Researcher: The target is a PEP-CTERM protein-sorting domain-containing protein from Erythrobacteraceae.

Target sequence: MPIMLKRYLFLWLSTLALSVVSAIPAQAARILNELEGNNSIRFVVDSQPLGIIVQPDGFVVPDTSVTIDGITGIYDLGFVYEFAAGGLIIDGTIFDLAGPQLYTGTEANPTLLTGRFALGGFLDPDLQFALNVRDLDAVNAVPEPQTWLMLLCGFFFLGAGLRASRSRRLKPSRAL

Starting minibinder: SPVEEAIVALRALVEEMGDPAAYAFAMRLIEEVRNSDELTEEEKLERLLTAHAHLAFHHPQSSRR

Predicted structure:
Amino acid sequence: MPIMLKRYLFLWLSTLALSVVSAIPAQAARILNELEGNNSIRFVVDSQPLGIIVQPDGFVVPDTSVTIDGITGIYDLGFVYEFAAGGLIIDGTIFDLAGPQLYTGTEANPTLLTGRFALGGFLDPDLQFALNVRDLDAVNAVPEPQTWLMLLCGFFFLGAGLRASRSRRLKPSRAL
Amino acid sequence: SPVEEAIVALRALVEEMGDPAAYAFAMRLIEEVRNSDELTEEEKLERLLTAHAHLAFHHPQSSRR
């Protein structure tokens, strides 16, 4: 009875620890946005951008460095609510692109989504793009040693707990 | 009516914007809405409000350029 209860306790603790690690809080990350279609367009933004201009139907990320066909400029980026045709607007260009909403959360506290999206011109139906959004910090990040070590330590403690119940000493032998 | 109010608002927006592509788009949408027997009044209003919201985003309140 007590041994089975200890095994359930260790299993629940391991599951809870794994769940805590898996439930990583949303953190700002650098995300790479790549539009491929009529043009090649690239820009990097934080997934939780600061200094945004909130509008009723979306938000604007001002003064963003955007590379359009190899030429870099500074543009304001509009991210539009799904029911206002969604998508992305690069202000001062022809790239007014409708599609799915590219963020979650609220317009005041948005989190930009990663994934692959289809965008098309709102005014110009000949504009067609595939947008790829990926997390630069996840791709280039070395996993934090603390998180990795915590997982390893968890497995070691579970294993050591089972062995310790058999009361075997490896070193040193006690002198009388 | 809500539809006619939305038409007036959309027209005013694209006239202020001065963008020929936005103006042409808006005029085409307004004509389509006015001539459609298939769209309900709510569907007409939704199309007009969606376009207004999106175009307003394209050209925010301050015309900096």

Modeller: Every structure and outcome here comes from prediction, and none from laboratory measurement.

Researcher: The first candidate is H58R. The binder's His58, on helix 3, lies against target Ile89 and hydrogen-bonds to Asp96. What happens?

Modeller: Predicted binding is greatly improved. Arg58 keeps the Ile89 contact and forms a salt bridge with Asp96, while binder Phe57 gains a backbone hydrogen bond to target Gln55. Arginine's dependable positive charge probably suits the aspartate better than a mostly neutral histidine does. This becomes the best design so far.

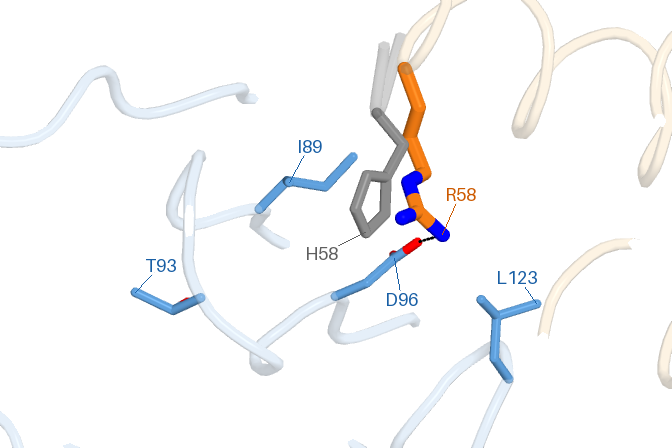
H58R near target Ile89 and Asp96, with the old side chain gray, the new one orange and target residues blue. Here and below, any dashes link polar atoms that lie close in one sampled model; the text counts only contacts that most of the models share.

Researcher: What about F57H? Besides that backbone bond, binder Phe57 rests on target Gln55, Asp57, Gly58, Phe59, Val60, Gly78, Val80 and Ile89.

Modeller: The predicted effect is strongly negative, with no reliable bound arrangement. Glycines leave room for a flat ring among these nonpolar side chains, and a smaller, polar ring probably fills that space poorly. Phe57 stays.

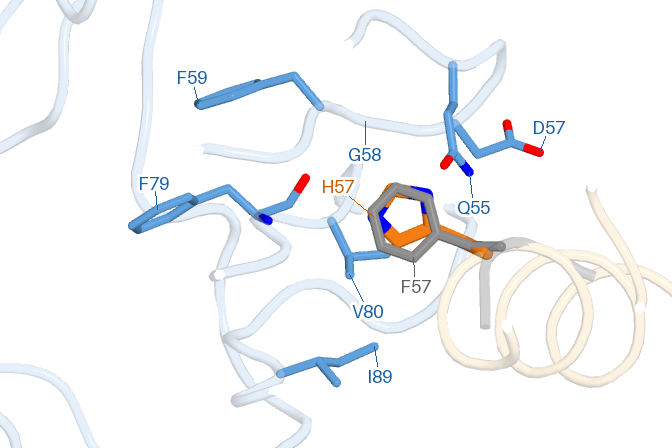
F57H laid onto the earlier pose, near target Gly58, Val80 and Ile89.

Researcher: And Q61M? The binder's Gln61, further along helix 3, has no lasting contact with the target.

Modeller: Predicted binding is improved. Met61 reaches target Val60, Asp76, Gly78, Ile89 and Asp91. Its flexible, nonpolar chain seems to extend the hydrophobic patch around binder Phe57. The best design so far now carries H58R+Q61M.

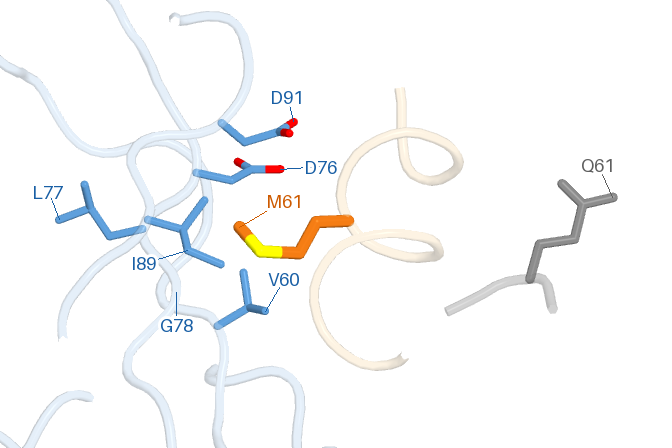
Q61M near target Val60, Gly78 and Ile89, with the old binder laid onto the new pose.

Researcher: How does F57W fare, replacing the binder ring that sits on target Gly58, Gly78 and their neighbours?

Modeller: It sharply reduces predicted binding, so Phe57 remains. Trp57 touches much the same surface and hydrogen-bonds to the backbone of target Asp57, but loses the backbone bond to Gln55. The contacts alone don't explain so large a drop; the bigger ring may fit awkwardly.

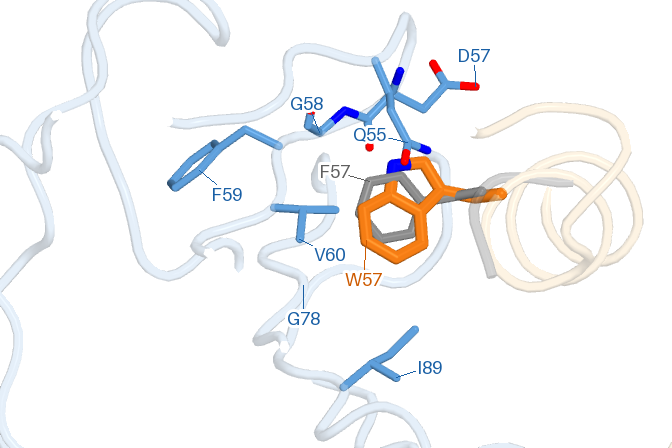
F57W near target Gln55, Asp57 and Gly58.

Researcher: Next is R11K, on binder helix 1, where Arg11 makes no consistent target contact.

Modeller: Predicted binding is essentially unchanged. Lys11 also stays clear of the target and preserves the charge, so little difference is expected. The replacement is not kept.

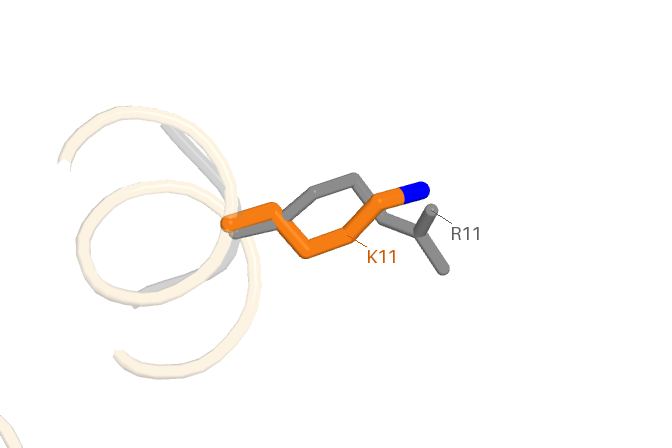
R11K, with no target residue close enough to draw.

Researcher: What does R58F do? Binder Arg58 touches target Ile89 and pairs with Asp96.

Modeller: Here the predicted effect is large and negative. Phe58 still meets Ile89, but the salt bridge disappears, as does binder Phe57's backbone bond to target Gln55. Unlike histidine or arginine, phenylalanine offers Asp96 no polar partner, which is the likely cost. Arg58 stays.

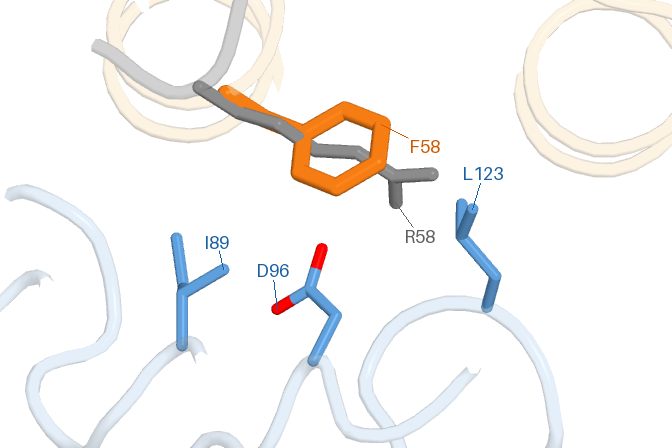
R58F near target Ile89 and Asp96.

Researcher: Then R64N. Binder Arg64 leans on target Ile53 and forms salt bridges with Asp63 and Asp76.

Modeller: Predicted binding holds about level. Asn64 retains Ile53, though the salt bridges and binder Phe57's backbone bond are lost. Charge pairs near the binder's end may be too exposed to water to add much, and that backbone bond appears dispensable. Arg64 is retained.

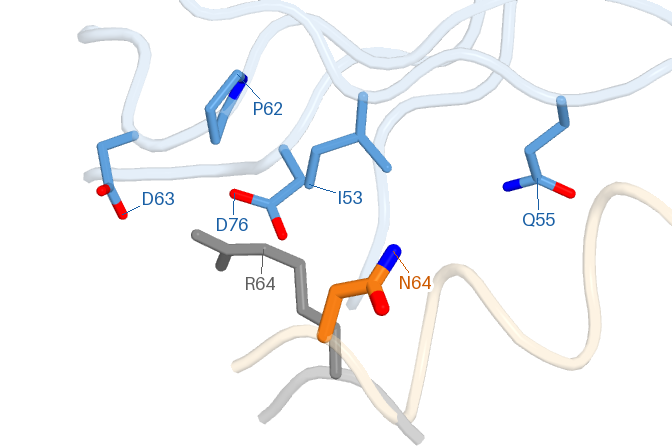
R64N near target Ile53, Asp63 and Asp76.

Researcher: What about F57M, where the binder's phenylalanine spans the target from Gln55 to Ile89?

Modeller: Predicted binding is reduced. Met57 holds on to target Gln55, Asp57, Gly58 and Val80 but loses Phe59, Gly78, Ile89 and the backbone bond, while binder Pro60 settles against Gln55. Methionine is suitably nonpolar, yet probably too slender to stand in for the ring. It is dropped.

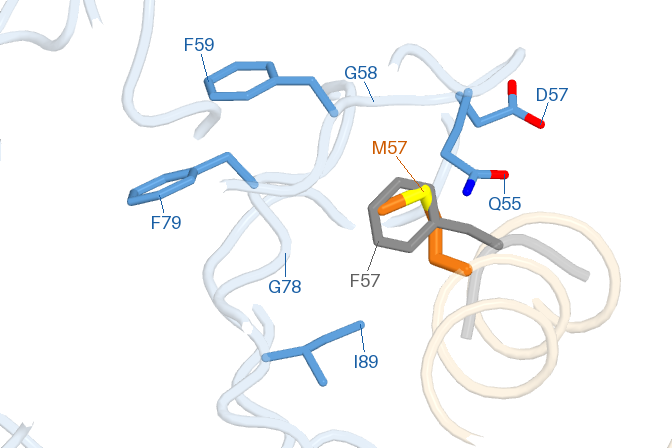
F57M near target Gly58, Phe59, Gly78 and Ile89.

Researcher: And F25Y? Phe25, on binder helix 2, nestles against target Phe122 and Leu123.

Modeller: The predicted effect is neutral. Tyr25 meets the same residues, suggesting that the ring supplies the packing and the hydroxyl adds little. Phe25 stays.

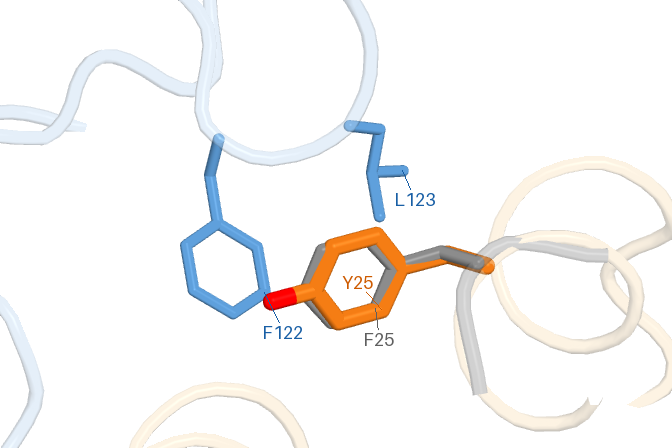
F25Y beside target Phe122 and Leu123.

Researcher: Now A51L. The binder's Ala51, on helix 3, only grazes target Phe122.

Modeller: Predicted binding is heavily reduced, and the binder can't be placed with any certainty. Leucine may crowd Phe122 or disturb the binder's own helix packing, though no contacts are available to confirm either. Ala51 stays.

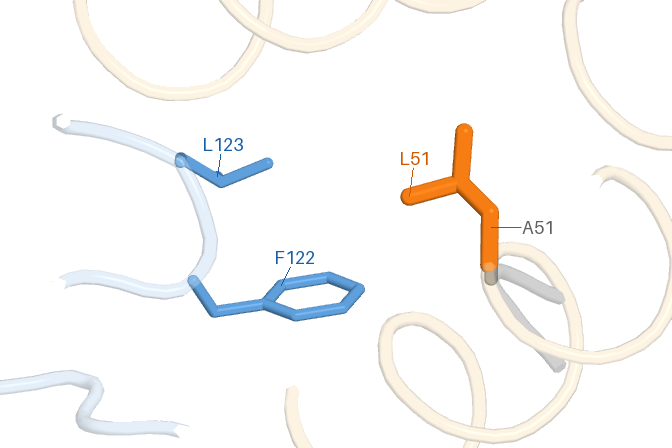
A51L near target Phe122 and Leu123.

Researcher: How about F57R? Binder Phe57 touches target Asp57 as well as Phe59, Val80 and Ile89.

Modeller: That has a strongly negative predicted effect, and no trustworthy complex emerges. Despite the nearby aspartate, burying a charge on this largely nonpolar surface is probably costly. The replacement is discarded.

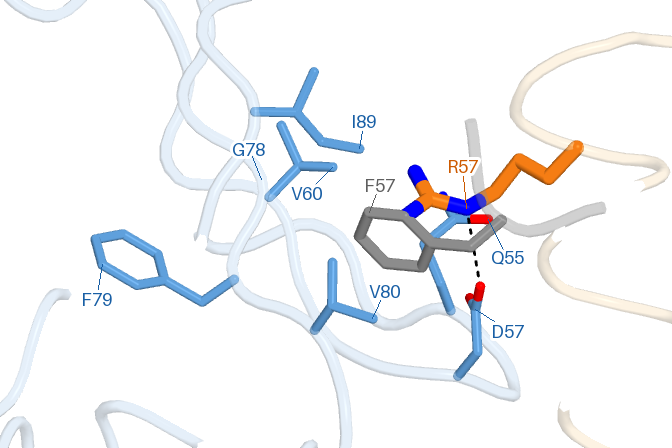
F57R near target Asp57, Val80 and Ile89.

Researcher: The next candidate is A53H. Binder Ala53 sits against target Ala84.

Modeller: Predicted binding barely moves. His53 keeps Ala84 and adds packing and a hydrogen bond with target Asp57. There is evidently room, but the bond may only repay the cost of displacing water. Ala53 remains.

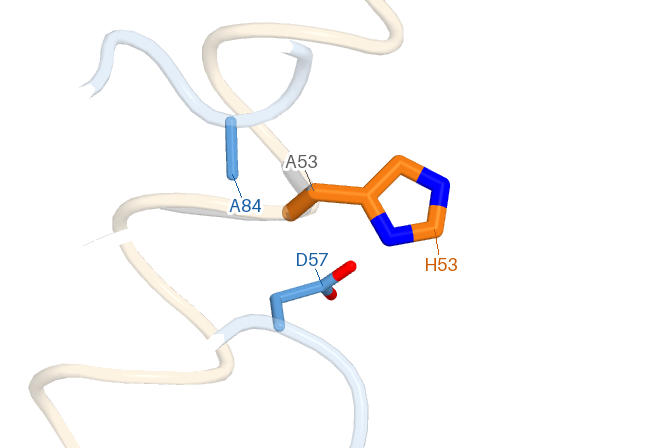
A53H beside target Asp57 and Ala84.

Researcher: What of P60E? The binder's Pro60, in helix 3, just brushes target Gln55.

Modeller: The predicted effect is positive. Glu60 lies against Gln55, binder Met61 gains a backbone hydrogen bond to it, and binder Arg64 now touches and hydrogen-bonds to it too. Binder Arg58 loses target Ile89. With no salt bridge from Glu60, the benefit may come from removing proline and letting the helix end settle. The best design so far becomes H58R+Q61M+P60E.

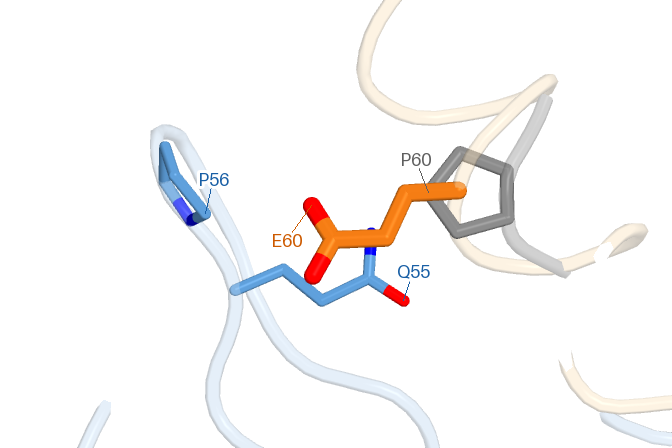
P60E near target Gln55 and Pro56, with the old binder laid onto the new pose.

Researcher: And E46D? Glu46, earlier in binder helix 3, has no stable partner on the target.

Modeller: Predicted binding stays about the same. Asp46 finds no partner either, so shortening the acid seems immaterial. It isn't adopted.

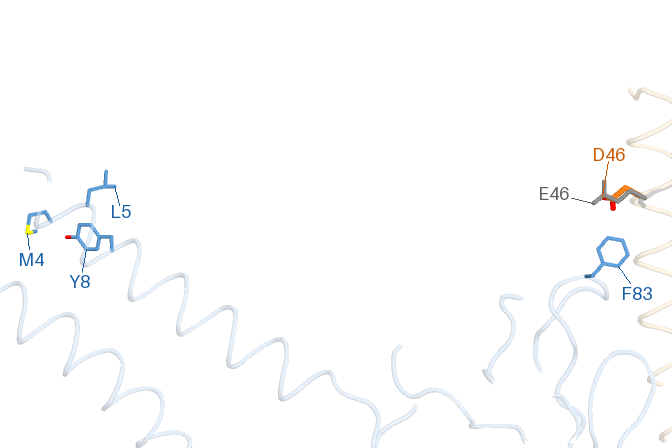
E46D with target Met4, Leu5, Tyr8 and Phe83.

Researcher: What about E42L? Binder Glu42 also lacks a regular target contact.

Modeller: There is no appreciable predicted effect. Leu42 forms no lasting contact, and a nonpolar side chain presumably needs something to bury itself against. Glu42 stays.

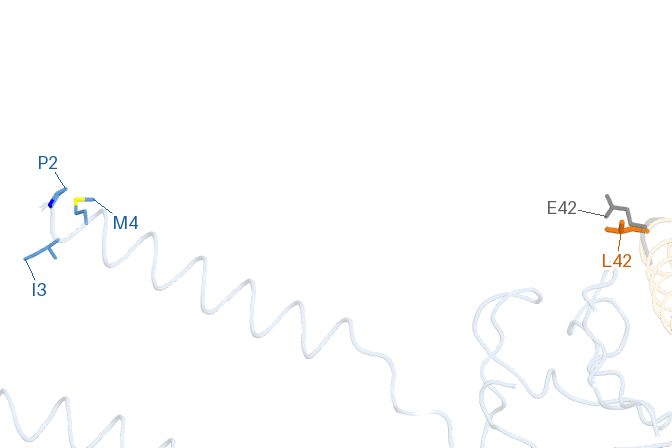
E42L with target Pro2, Ile3 and Met4.

Researcher: F25Y comes up again, now with Glu60 present. Binder Phe25 still rests on target Phe122 and Leu123.

Modeller: Once more, predicted binding is unchanged. Tyr25 preserves both contacts, so either ring appears to serve. Phe25 is kept.

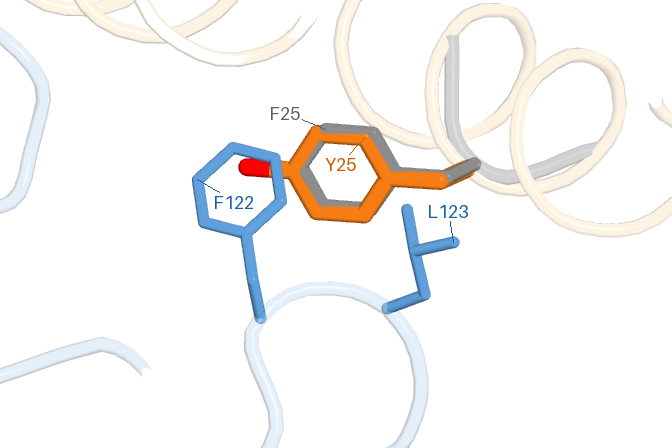
F25Y next to target Phe122 and Leu123.

Researcher: Then E46M, at the binder glutamate that holds no contact with the target.

Modeller: The predicted effect is negligible. Met46 engages nothing consistently, unlike binder Met61, which has a nonpolar patch within reach. Glu46 stays.

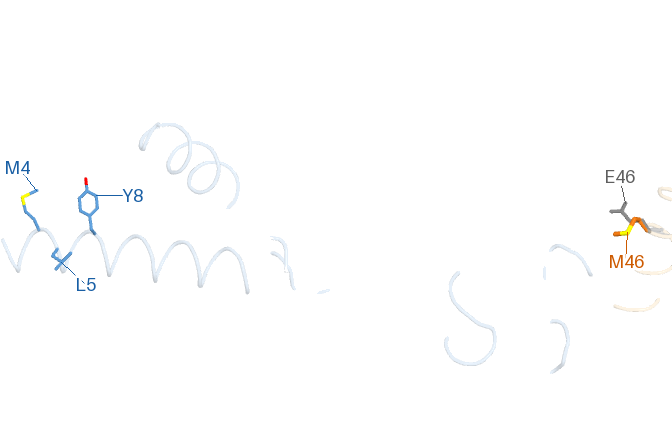
E46M with target Met4, Leu5 and Tyr8.

Researcher: And E46I, putting a branched side chain in place of the same unpartnered glutamate?

Modeller: Predicted binding is effectively unchanged, and it isn't kept. Ile46 makes no persistent contact, suggesting that the interface is indifferent to this position.

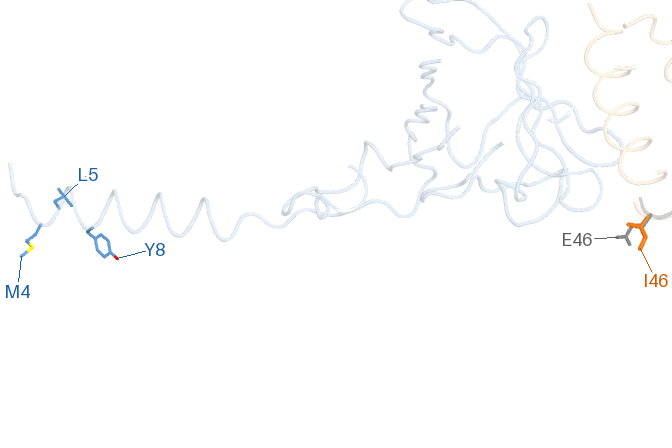
E46I with target Met4, Leu5 and Tyr8.

Researcher: Which design is best overall?

Modeller: H58R+P60E+Q61M, with a confidently modelled interface and predicted binding far better than at the start.

Final sequence: SPVEEAIVALRALVEEMGDPAAYAFAMRLIEEVRNSDELTEEEKLERLLTAHAHLAFRHEMSSRR

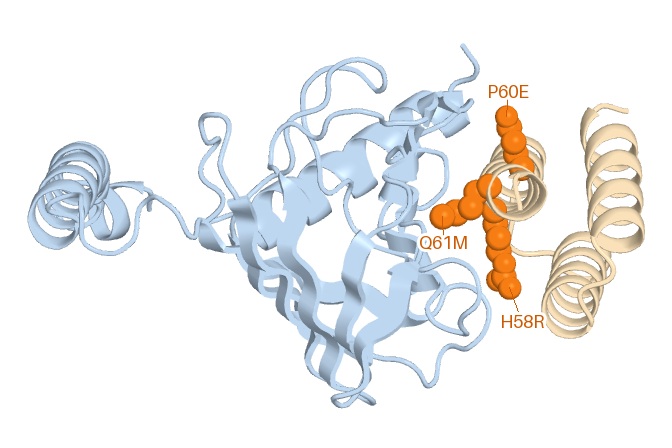
The final complex, with the target pale blue, the binder pale orange and side chains that differ from the start as orange spheres.

Researcher: So what does this target want from a binder?

Modeller: The predictions favor an interface carried mainly by helix 3. Binder position 57 prefers phenylalanine over the target's glycines, valines and Ile89. Position 58 favors arginine paired with target Asp96, position 61 a flexible nonpolar chain reaching Val60 and Ile89, and position 60 glutamate over proline beside Gln55.

In support, either phenylalanine or tyrosine at binder position 25 covers target Phe122 and Leu123. Binder His54 hydrogen-bonds to target Asp96 and the Ala84 backbone, while binder Thr50 and Leu55 add packing and Ser62 and Arg65 meet target aspartates, though no candidate tests these residues.

The predictions argue against polar, charged, larger or slimmer substitutes for binder Phe57, a nonpolar ring at 58, and added bulk at 51. The replacements tried at binder positions 11, 42, 46, 53 and 64 make little predicted difference, even when they add a hydrogen bond or remove salt bridges.